The target was a DUF3052 domain-containing protein.

Target sequence: MQETIKKFKFKDKGIVLNAPDSLEDKFVELGFETSLHKEDKSKNTLVFINNQKEYLDFLTNSLERIEDDSVLWFGYPKGTSKIKTDINRDTIRTTGEEFGITTVTAVSINETWSALRFRPIDKVGKR

Starting antibody Fv, with heavy (HC) and light (LC) chains each numbered sequentially: VH: EVQLVQSGAEVKKPGASVKVSCKASGYLFPAFPIHWVRQAPGQGLEWIGGIRIAKDKLFYRRKFQGRVTMTADTSTSTVYMELSSLRSEDTAVYYCARALGRSFYFAYWGQGTLVTVSS VL: DVQVTQSPSSLSASVGDRVTITCRSSESVEKSKGRNQLSWYLHKPGKAPQLLIYEASIRASGVPDRFSGSGSGTDFTLTISSLQPEDFATYYCQQSLGDTATFGQGTKVEIK

Computed backbone of the complex, before any changes:
Amino acid sequence: MQETIKKFKFKDKGIVLNAPDSLEDKFVELGFETSLHKEDKSKNTLVFINNQKEYLDFLTNSLERIEDDSVLWFGYPKGTSKIKTDINRDTIRTTGEEFGITTVTAVSINETWSALRFRPIDKVGKR
Amino acid sequence: EVQLVQSGAEVKKPGASVKVSCKASGYLFPAFPIHWVRQAPGQGLEWIGGIRIAKDKLFYRRKFQGRVTMTADTSTSTVYMELSSLRSEDTAVYYCARALGRSFYFAYWGQGTLVTVSS
Amino acid sequence: DVQVTQSPSSLSASVGDRVTITCRSSESVEKSKGRNQLSWYLHKPGKAPQLLIYEASIRASGVPDRFSGSGSGTDFTLTISSLQPEDFATYYCQQSLGDTATFGQGTKVEIK
């Protein structure tokens, strides 16, 4: 787990949201918090999403709690996993772009989950 | 495919009300606000207001406050804009629009509805 | 009330010309550092408006790269690097800070 977490390039203690039960305890043991703060914006965030509804719920209700151009990852089910879903790498990117963020890179979390890193659109492929 | 389809043209007398519908498809309707923009003949674009459907939160430009009502029907994915106490200067093409995310960047537009106010 | 003023109100140009339109807001539209709540639209008679640029400088999906936006705070510019026949239209800037939207009065780009 520590080797996988290094791939996220978090600059400080992270927040992990909506993690599967099998992974949440491991993140907590490594010092991750599991909820957003009301007063402070998060600078290091991993959000697990199972489907389009969970993704849109985060984008509409929680994205404003994320520091601009901070370390932001979305974890999602791999196409080879047993998890039935209406999202994939391409739909996650295009939906995020409607909210001003787009994909930068991807990492594998485990056999079931991948993660995509996002940045503001104007920070990707610009200049 | 995101689509916004509006109700047909309307002719009204001064003092009446008009209710324009905007049926949305191709996306999760409650997740995105719907806005209304009009253009009177020979004039520029004018934002009227919008509705954040999931939170039932309304925005109106001050000049329309008190005359405009917006409602949403999630079962039909339809937003309604009602403008009351019509005047001749309310003659315009009325557009519904959906923004990128929850912004005011109107990426998707209905076809427009002509409302004519004349005696 | 925020005022948004475009310049010029109209212009005549030929295909291939570089066209520049300016937009001035009476109040800063900067929500946070580098985040300017300003967009540009193209509008042709009988058609719905089309989003060209948002956040001052980001091209909307499907918009050709001859369109670019720049500026910050109160002063913004839309540039068309080489005008095409389909670009003859009226252009609007729009500010949207504070959960409101205000369009400029429009700039009509006509064929010379």

All structures and binding outcomes here were predicted by computation, and none was measured in an assay.

## Candidate 1: HC Phe32Met

HC Phe32, in CDR-H1, lay against target Leu56 and Phe99 and was changed to methionine. Predicted binding fell far behind that of the incumbent, the starting design. No reliable binding pose emerged, suggesting that a flexible chain could not replace the ring on this hydrophobic patch.

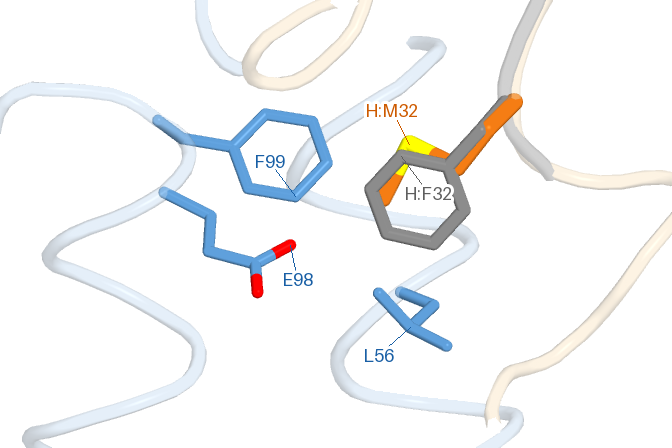
HC Phe32Met laid onto the incumbent's pose, with the old side chain gray, the new one orange, and target Leu56, Glu98 and Phe99 blue. Here and below, any dashes link polar atoms that lie close in one sampled model; only those that persist from model to model count as bonds in the text.

## Candidate 2: HC Arg98Leu and Arg102Lys

Two CDR-H3 residues changed together: HC Arg98, which formed a salt bridge with target Glu98, and HC Arg102, which rested on target Thr60. This candidate was expected to bind far more weakly than the incumbent. It could not be placed confidently on the target. The lost charge pair was a likely cause, although neither change was tested alone.

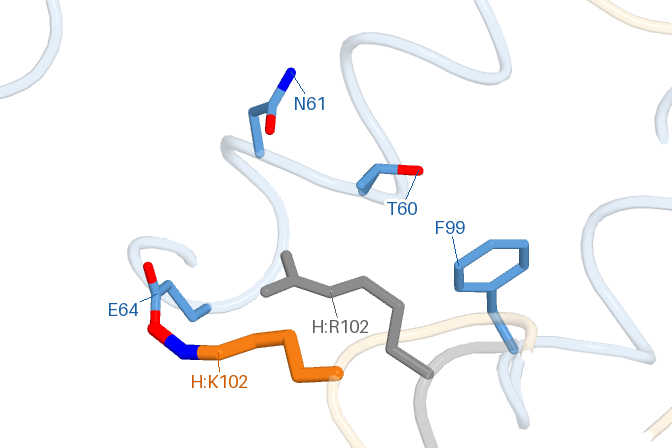
HC Arg102Lys with target Thr60, Asn61, Glu64 and Phe99.

## Candidate 3: HC Ala31Tyr

HC Ala31, in CDR-H1, only grazed target Leu56 and Thr60. With tyrosine in its place, the antibody was predicted to bind far better, and it became the incumbent.

The ring packed against target Leu56 and Asp57, and the residue hydrogen-bonded to Asp57, probably using surface that alanine could hardly reach. Elsewhere, HC Leu28 gained contact with target Gln52 and HC Gly101 added a backbone hydrogen bond to target Glu98, while HC Tyr108 lost its bond to that glutamate.

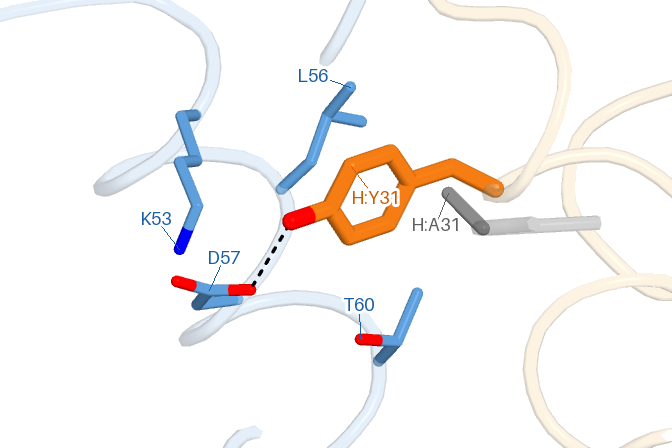
HC Ala31Tyr with target Lys53, Leu56, Asp57 and Thr60.

## Candidate 4: HC Ala54Asp and LC Lys31Asp

Aspartate replaced both HC Ala54 in CDR-H2 and LC Lys31 in CDR-L1, neither of which touched the target consistently. Modelled binding surpassed the incumbent's, and both changes were carried forward.

HC Asp54 brushed target Thr60, and LC Asp31 made no lasting contact. Like charges also came close, LC Lys33 to target Lys41 and LC Glu55 to target Asp122. These contacts did not explain the gain, and neither change could be credited alone.

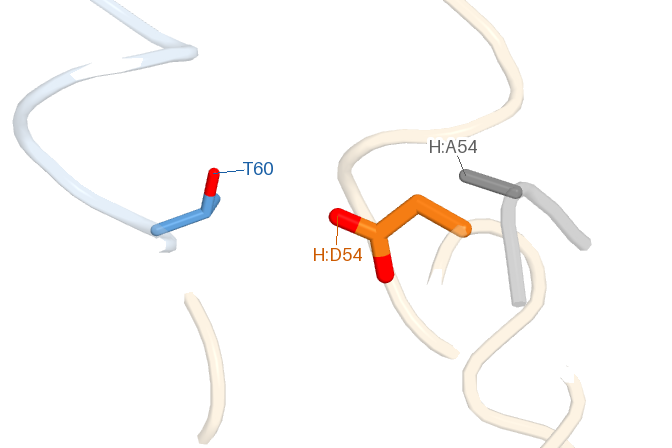
HC Ala54Asp with target Thr60.

## Candidate 5: HC Leu28Glu

HC Leu28, in CDR-H1, sat against target Gln52, Lys53 and Leu56. The glutamate variant was expected to bind about as tightly as the incumbent, which stayed. HC Glu28 kept the Leu56 contact and lay near the like charge of target Asp86, so leucine's broader packing seemed dispensable.

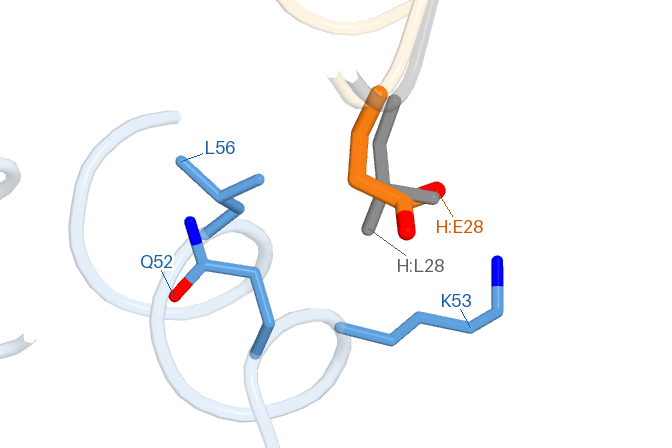
HC Leu28Glu with target Gln52, Lys53 and Leu56.

## Candidate 6: HC Phe32Lys

Lysine replaced the HC Phe32 ring that met target Leu56 and Phe99. With this change, the antibody was predicted to bind far worse than the incumbent. No dependable pose was found, plausibly because a charged group is costly to bury against nonpolar side chains.

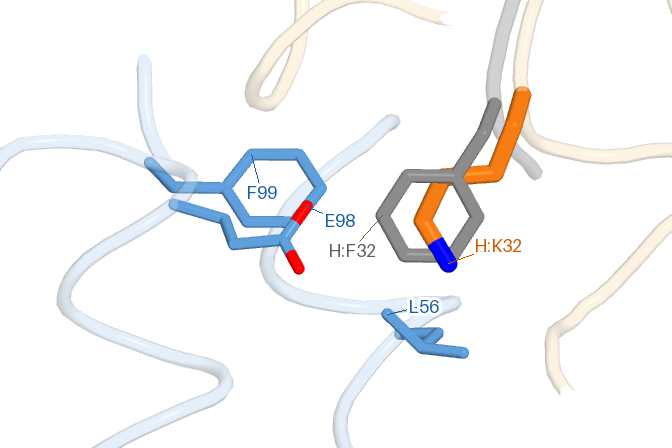
HC Phe32Lys laid onto the incumbent's pose, with target Leu56, Glu98 and Phe99.

## Candidate 7: HC Pro33Asp

HC Pro33, in CDR-H1, had no persistent contact with the target. Computed binding by the aspartate variant exceeded the incumbent's, and the change was kept. HC Asp33 made no persistent contact either, so the contacts left the gain unexplained. An effect on loop shape or overall charge was possible.

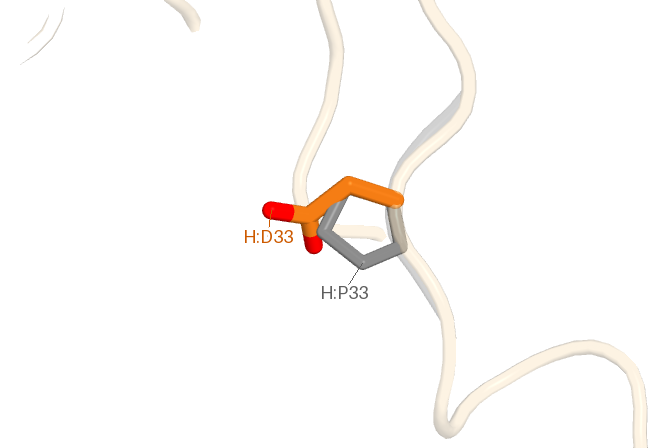
HC Pro33Asp, with no target residue near enough to draw.

## Candidate 8: HC Tyr31Glu and Asp54His

HC Tyr31 covered target Leu56, Asp57 and Thr60 and hydrogen-bonded to Asp57, while HC Asp54 skimmed Thr60. Changing them to glutamate and histidine was expected to weaken binding greatly relative to the incumbent.

HC Glu31 formed a salt bridge with target Lys53, touched Leu56 and hydrogen-bonded to Thr60, but sat near the negative Asp57. HC His54 just reached target Asn61. Repulsion and the missing ring may have outweighed the new bonds, though the histidine could also have contributed.

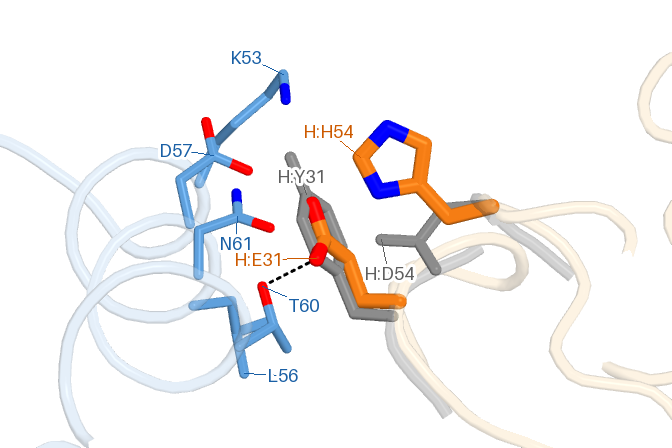
HC Tyr31Glu and Asp54His with target Lys53, Leu56, Asp57, Thr60 and Asn61.

## Candidate 9: LC Lys33Gln

LC Lys33, in CDR-L1, touched target Asp68 and lay near the positive Lys41. With glutamine there, predicted binding was about the same, and the incumbent was retained. The Asp68 contact survived and the like-charge pairing disappeared, suggesting that relieving it offered little net benefit.

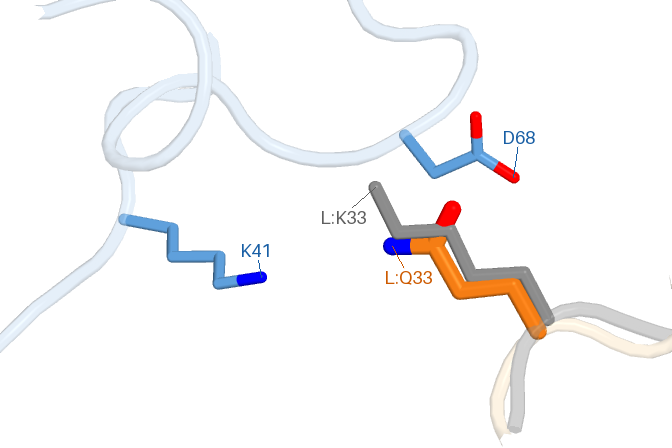
LC Lys33Gln with target Lys41 and Asp68.

## Candidate 10: HC Tyr31Trp

Tryptophan replaced HC Tyr31, which contacted target Leu56, Asp57 and Thr60. Modelled binding trailed the incumbent's. The larger ring packed against target Lys53, Leu56 and Asp57 but lacked the Thr60 contact and the hydrogen bond to Asp57. Aromatic bulk alone apparently did not reproduce tyrosine's fit.

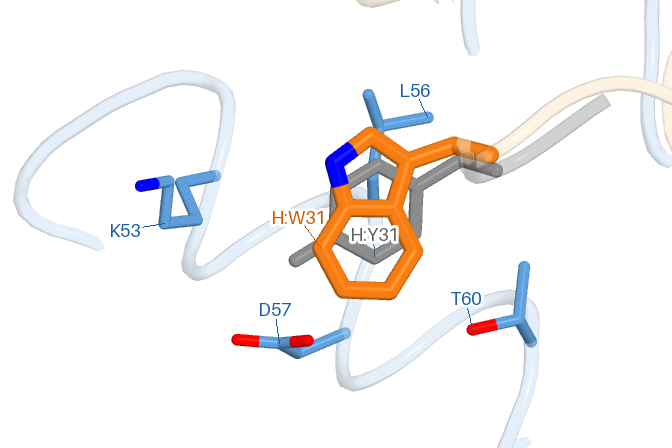
HC Tyr31Trp with target Lys53, Leu56, Asp57 and Thr60.

## Candidate 11: HC Tyr31Ala

HC Tyr31, spanning target Leu56, Asp57 and Thr60, was returned to alanine. The variant was expected to bind more weakly than the incumbent. Alanine reached only Leu56. HC Phe32 gained contact with target Glu98, but HC Gly101 lost a backbone hydrogen bond to it. Tyrosine thus seemed to help both directly and by influencing how CDR-H3 sat.

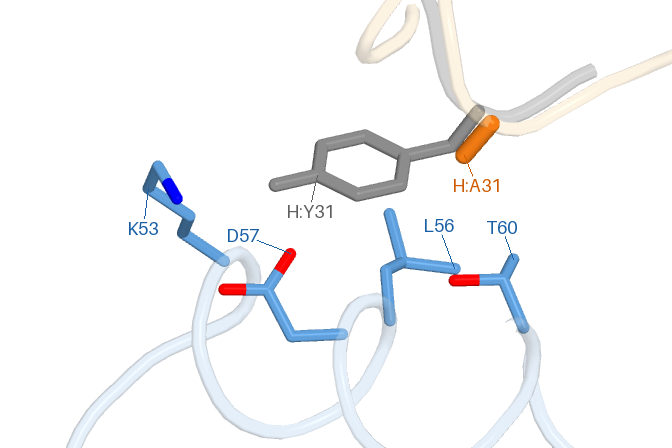
HC Tyr31Ala with target Lys53, Leu56, Asp57 and Thr60.

## Candidate 12: HC Leu28Tyr and Tyr31Ala

HC Leu28 met target Gln52, Lys53 and Leu56, and HC Tyr31 met Leu56, Asp57 and Thr60. With tyrosine and alanine in their respective places, the antibody was predicted to bind worse than the incumbent.

Both new residues touched only Leu56, and the shifts around target Glu98 seen in candidate 11 recurred. The loss resembled that from HC Tyr31Ala alone, so a ring at HC 28 offered no evident compensation.

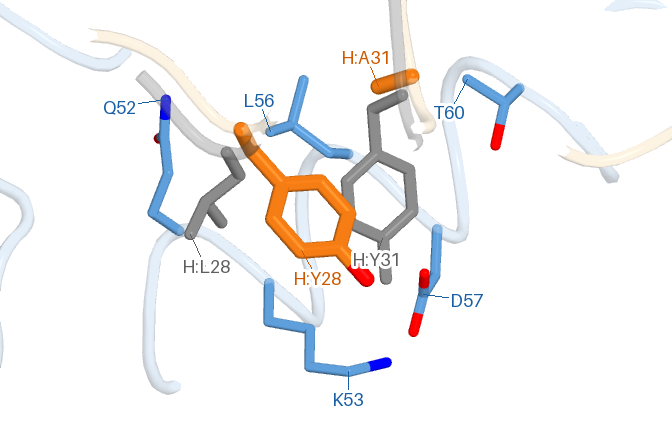
HC Tyr31Ala and Leu28Tyr with target Gln52, Lys53, Leu56, Asp57 and Thr60.

## Candidate 13: HC Tyr31Ala and Leu100Phe

Alanine replaced HC Tyr31 over target Leu56, Asp57 and Thr60, and phenylalanine replaced HC Leu100, a CDR-H3 residue lying against target Glu98. Computed binding fell far short of the incumbent's.

HC Phe100 still touched Glu98, and the other contacts changed as in candidate 11. Because the loss exceeded that from HC Tyr31Ala alone, phenylalanine probably added a penalty, though the contacts did not show why.

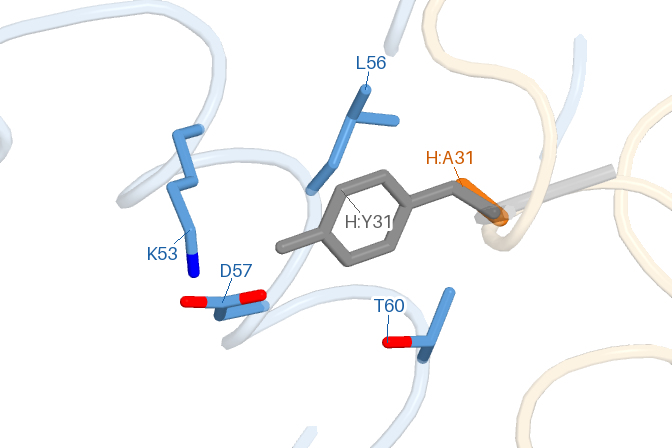
HC Tyr31Ala with target Lys53, Leu56, Asp57 and Thr60.

## Candidate 14: HC Phe32Gln and LC Tyr54Phe

HC Phe32 rested on target Leu56 and Phe99, while LC Tyr54, in the framework, lightly touched target Glu97 and Ile121. With both changed, the antibody was expected to bind far more weakly than the incumbent. Its pose was uncertain. The other replacements of HC Phe32 made glutamine the likelier cause, but the LC change was never isolated.

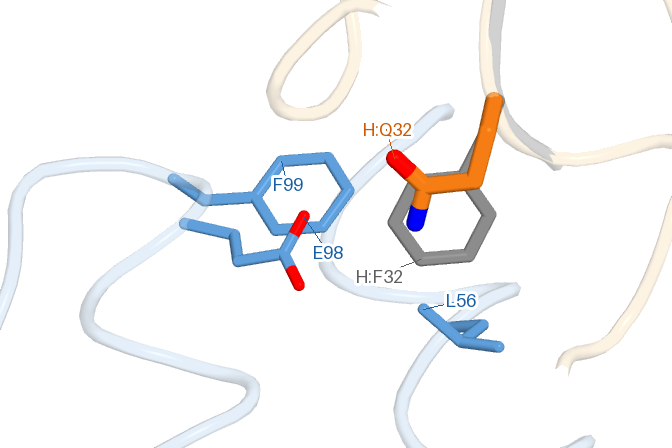
HC Phe32Gln laid onto the incumbent's pose, with target Leu56, Glu98 and Phe99.

## Candidate 15: HC Leu28Ile and Gly101Ala

HC Leu28 contacted target Gln52, Lys53 and Leu56, and HC Gly101 hydrogen-bonded through its backbone to target Glu98. With isoleucine and alanine in place, predicted binding was far worse than the incumbent's.

HC Ile28 kept Gln52 and Leu56. HC Ala101 pressed against target Glu98 and Phe99 but lost the backbone bonds. Since HC 28 had tolerated glutamate, the added methyl at HC 101 was the stronger suspect, although it was not tested separately.

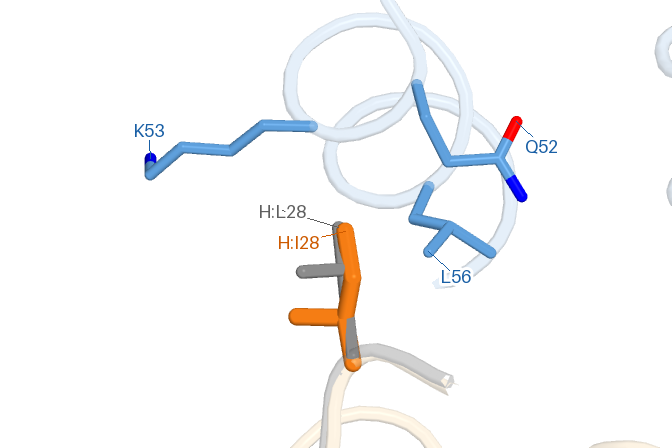
HC Leu28Ile with target Gln52, Lys53 and Leu56.

## Candidate 16: HC Arg102Pro

Proline replaced HC Arg102, which leaned on target Thr60. Modelled binding lagged behind the incumbent's. Proline met target Phe99 instead, HC Phe32 gained contact with target Glu98, and HC Gly101 lost a backbone hydrogen bond to that residue. The constrained proline backbone may have disturbed the adjacent glycine.

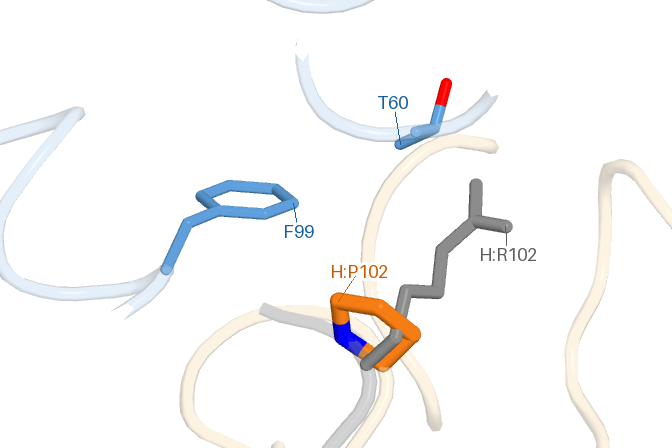
HC Arg102Pro with target Thr60 and Phe99.

## The best design and what the target favored

Candidate 7 was the best overall, carrying HC Ala31Tyr, Pro33Asp and Ala54Asp together with LC Lys31Asp. It was predicted to bind far better than the start, and its interface was modelled with confidence.

Final sequence: VH: EVQLVQSGAEVKKPGASVKVSCKASGYLFPYFDIHWVRQAPGQGLEWIGGIRIDKDKLFYRRKFQGRVTMTADTSTSTVYMELSSLRSEDTAVYYCARALGRSFYFAYWGQGTLVTVSS VL: DVQVTQSPSSLSASVGDRVTITCRSSESVEDSKGRNQLSWYLHKPGKAPQLLIYEASIRASGVPDRFSGSGSGTDFTLTISSLQPEDFATYYCQQSLGDTATFGQGTKVEIK

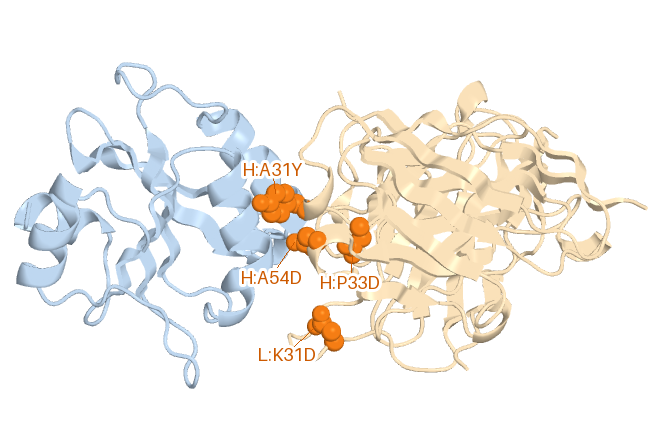
The final complex, with the target pale blue, the binder pale orange and side chains that differ from the start as orange spheres.

The predictions favored two aromatic residues in CDR-H1: phenylalanine at HC 32 against target Leu56 and Phe99, and tyrosine at HC 31, combining packing with a hydrogen bond to target Asp57. Around target Glu98, they favored the positive HC Arg98, the aliphatic HC Leu100 and glycine at HC 101, although that evidence came from paired changes. The three added aspartates were also favored, two only as a pair, without an explanation from contacts.

LC Arg35 formed salt bridges with target Asp68 and Asp122, HC Lys55 hydrogen-bonded to target Asn61, and LC Ile58 lay against target Ile121, but none was varied. HC 28 accepted glutamate and LC 33 accepted glutamine with little predicted effect.

The predictions argued against flexible or polar replacements for HC Phe32, alanine or tryptophan at HC 31, and proline at HC 102. Less certainly, they argued against a negative charge beside target Asp57 and extra bulk at HC 100 or 101.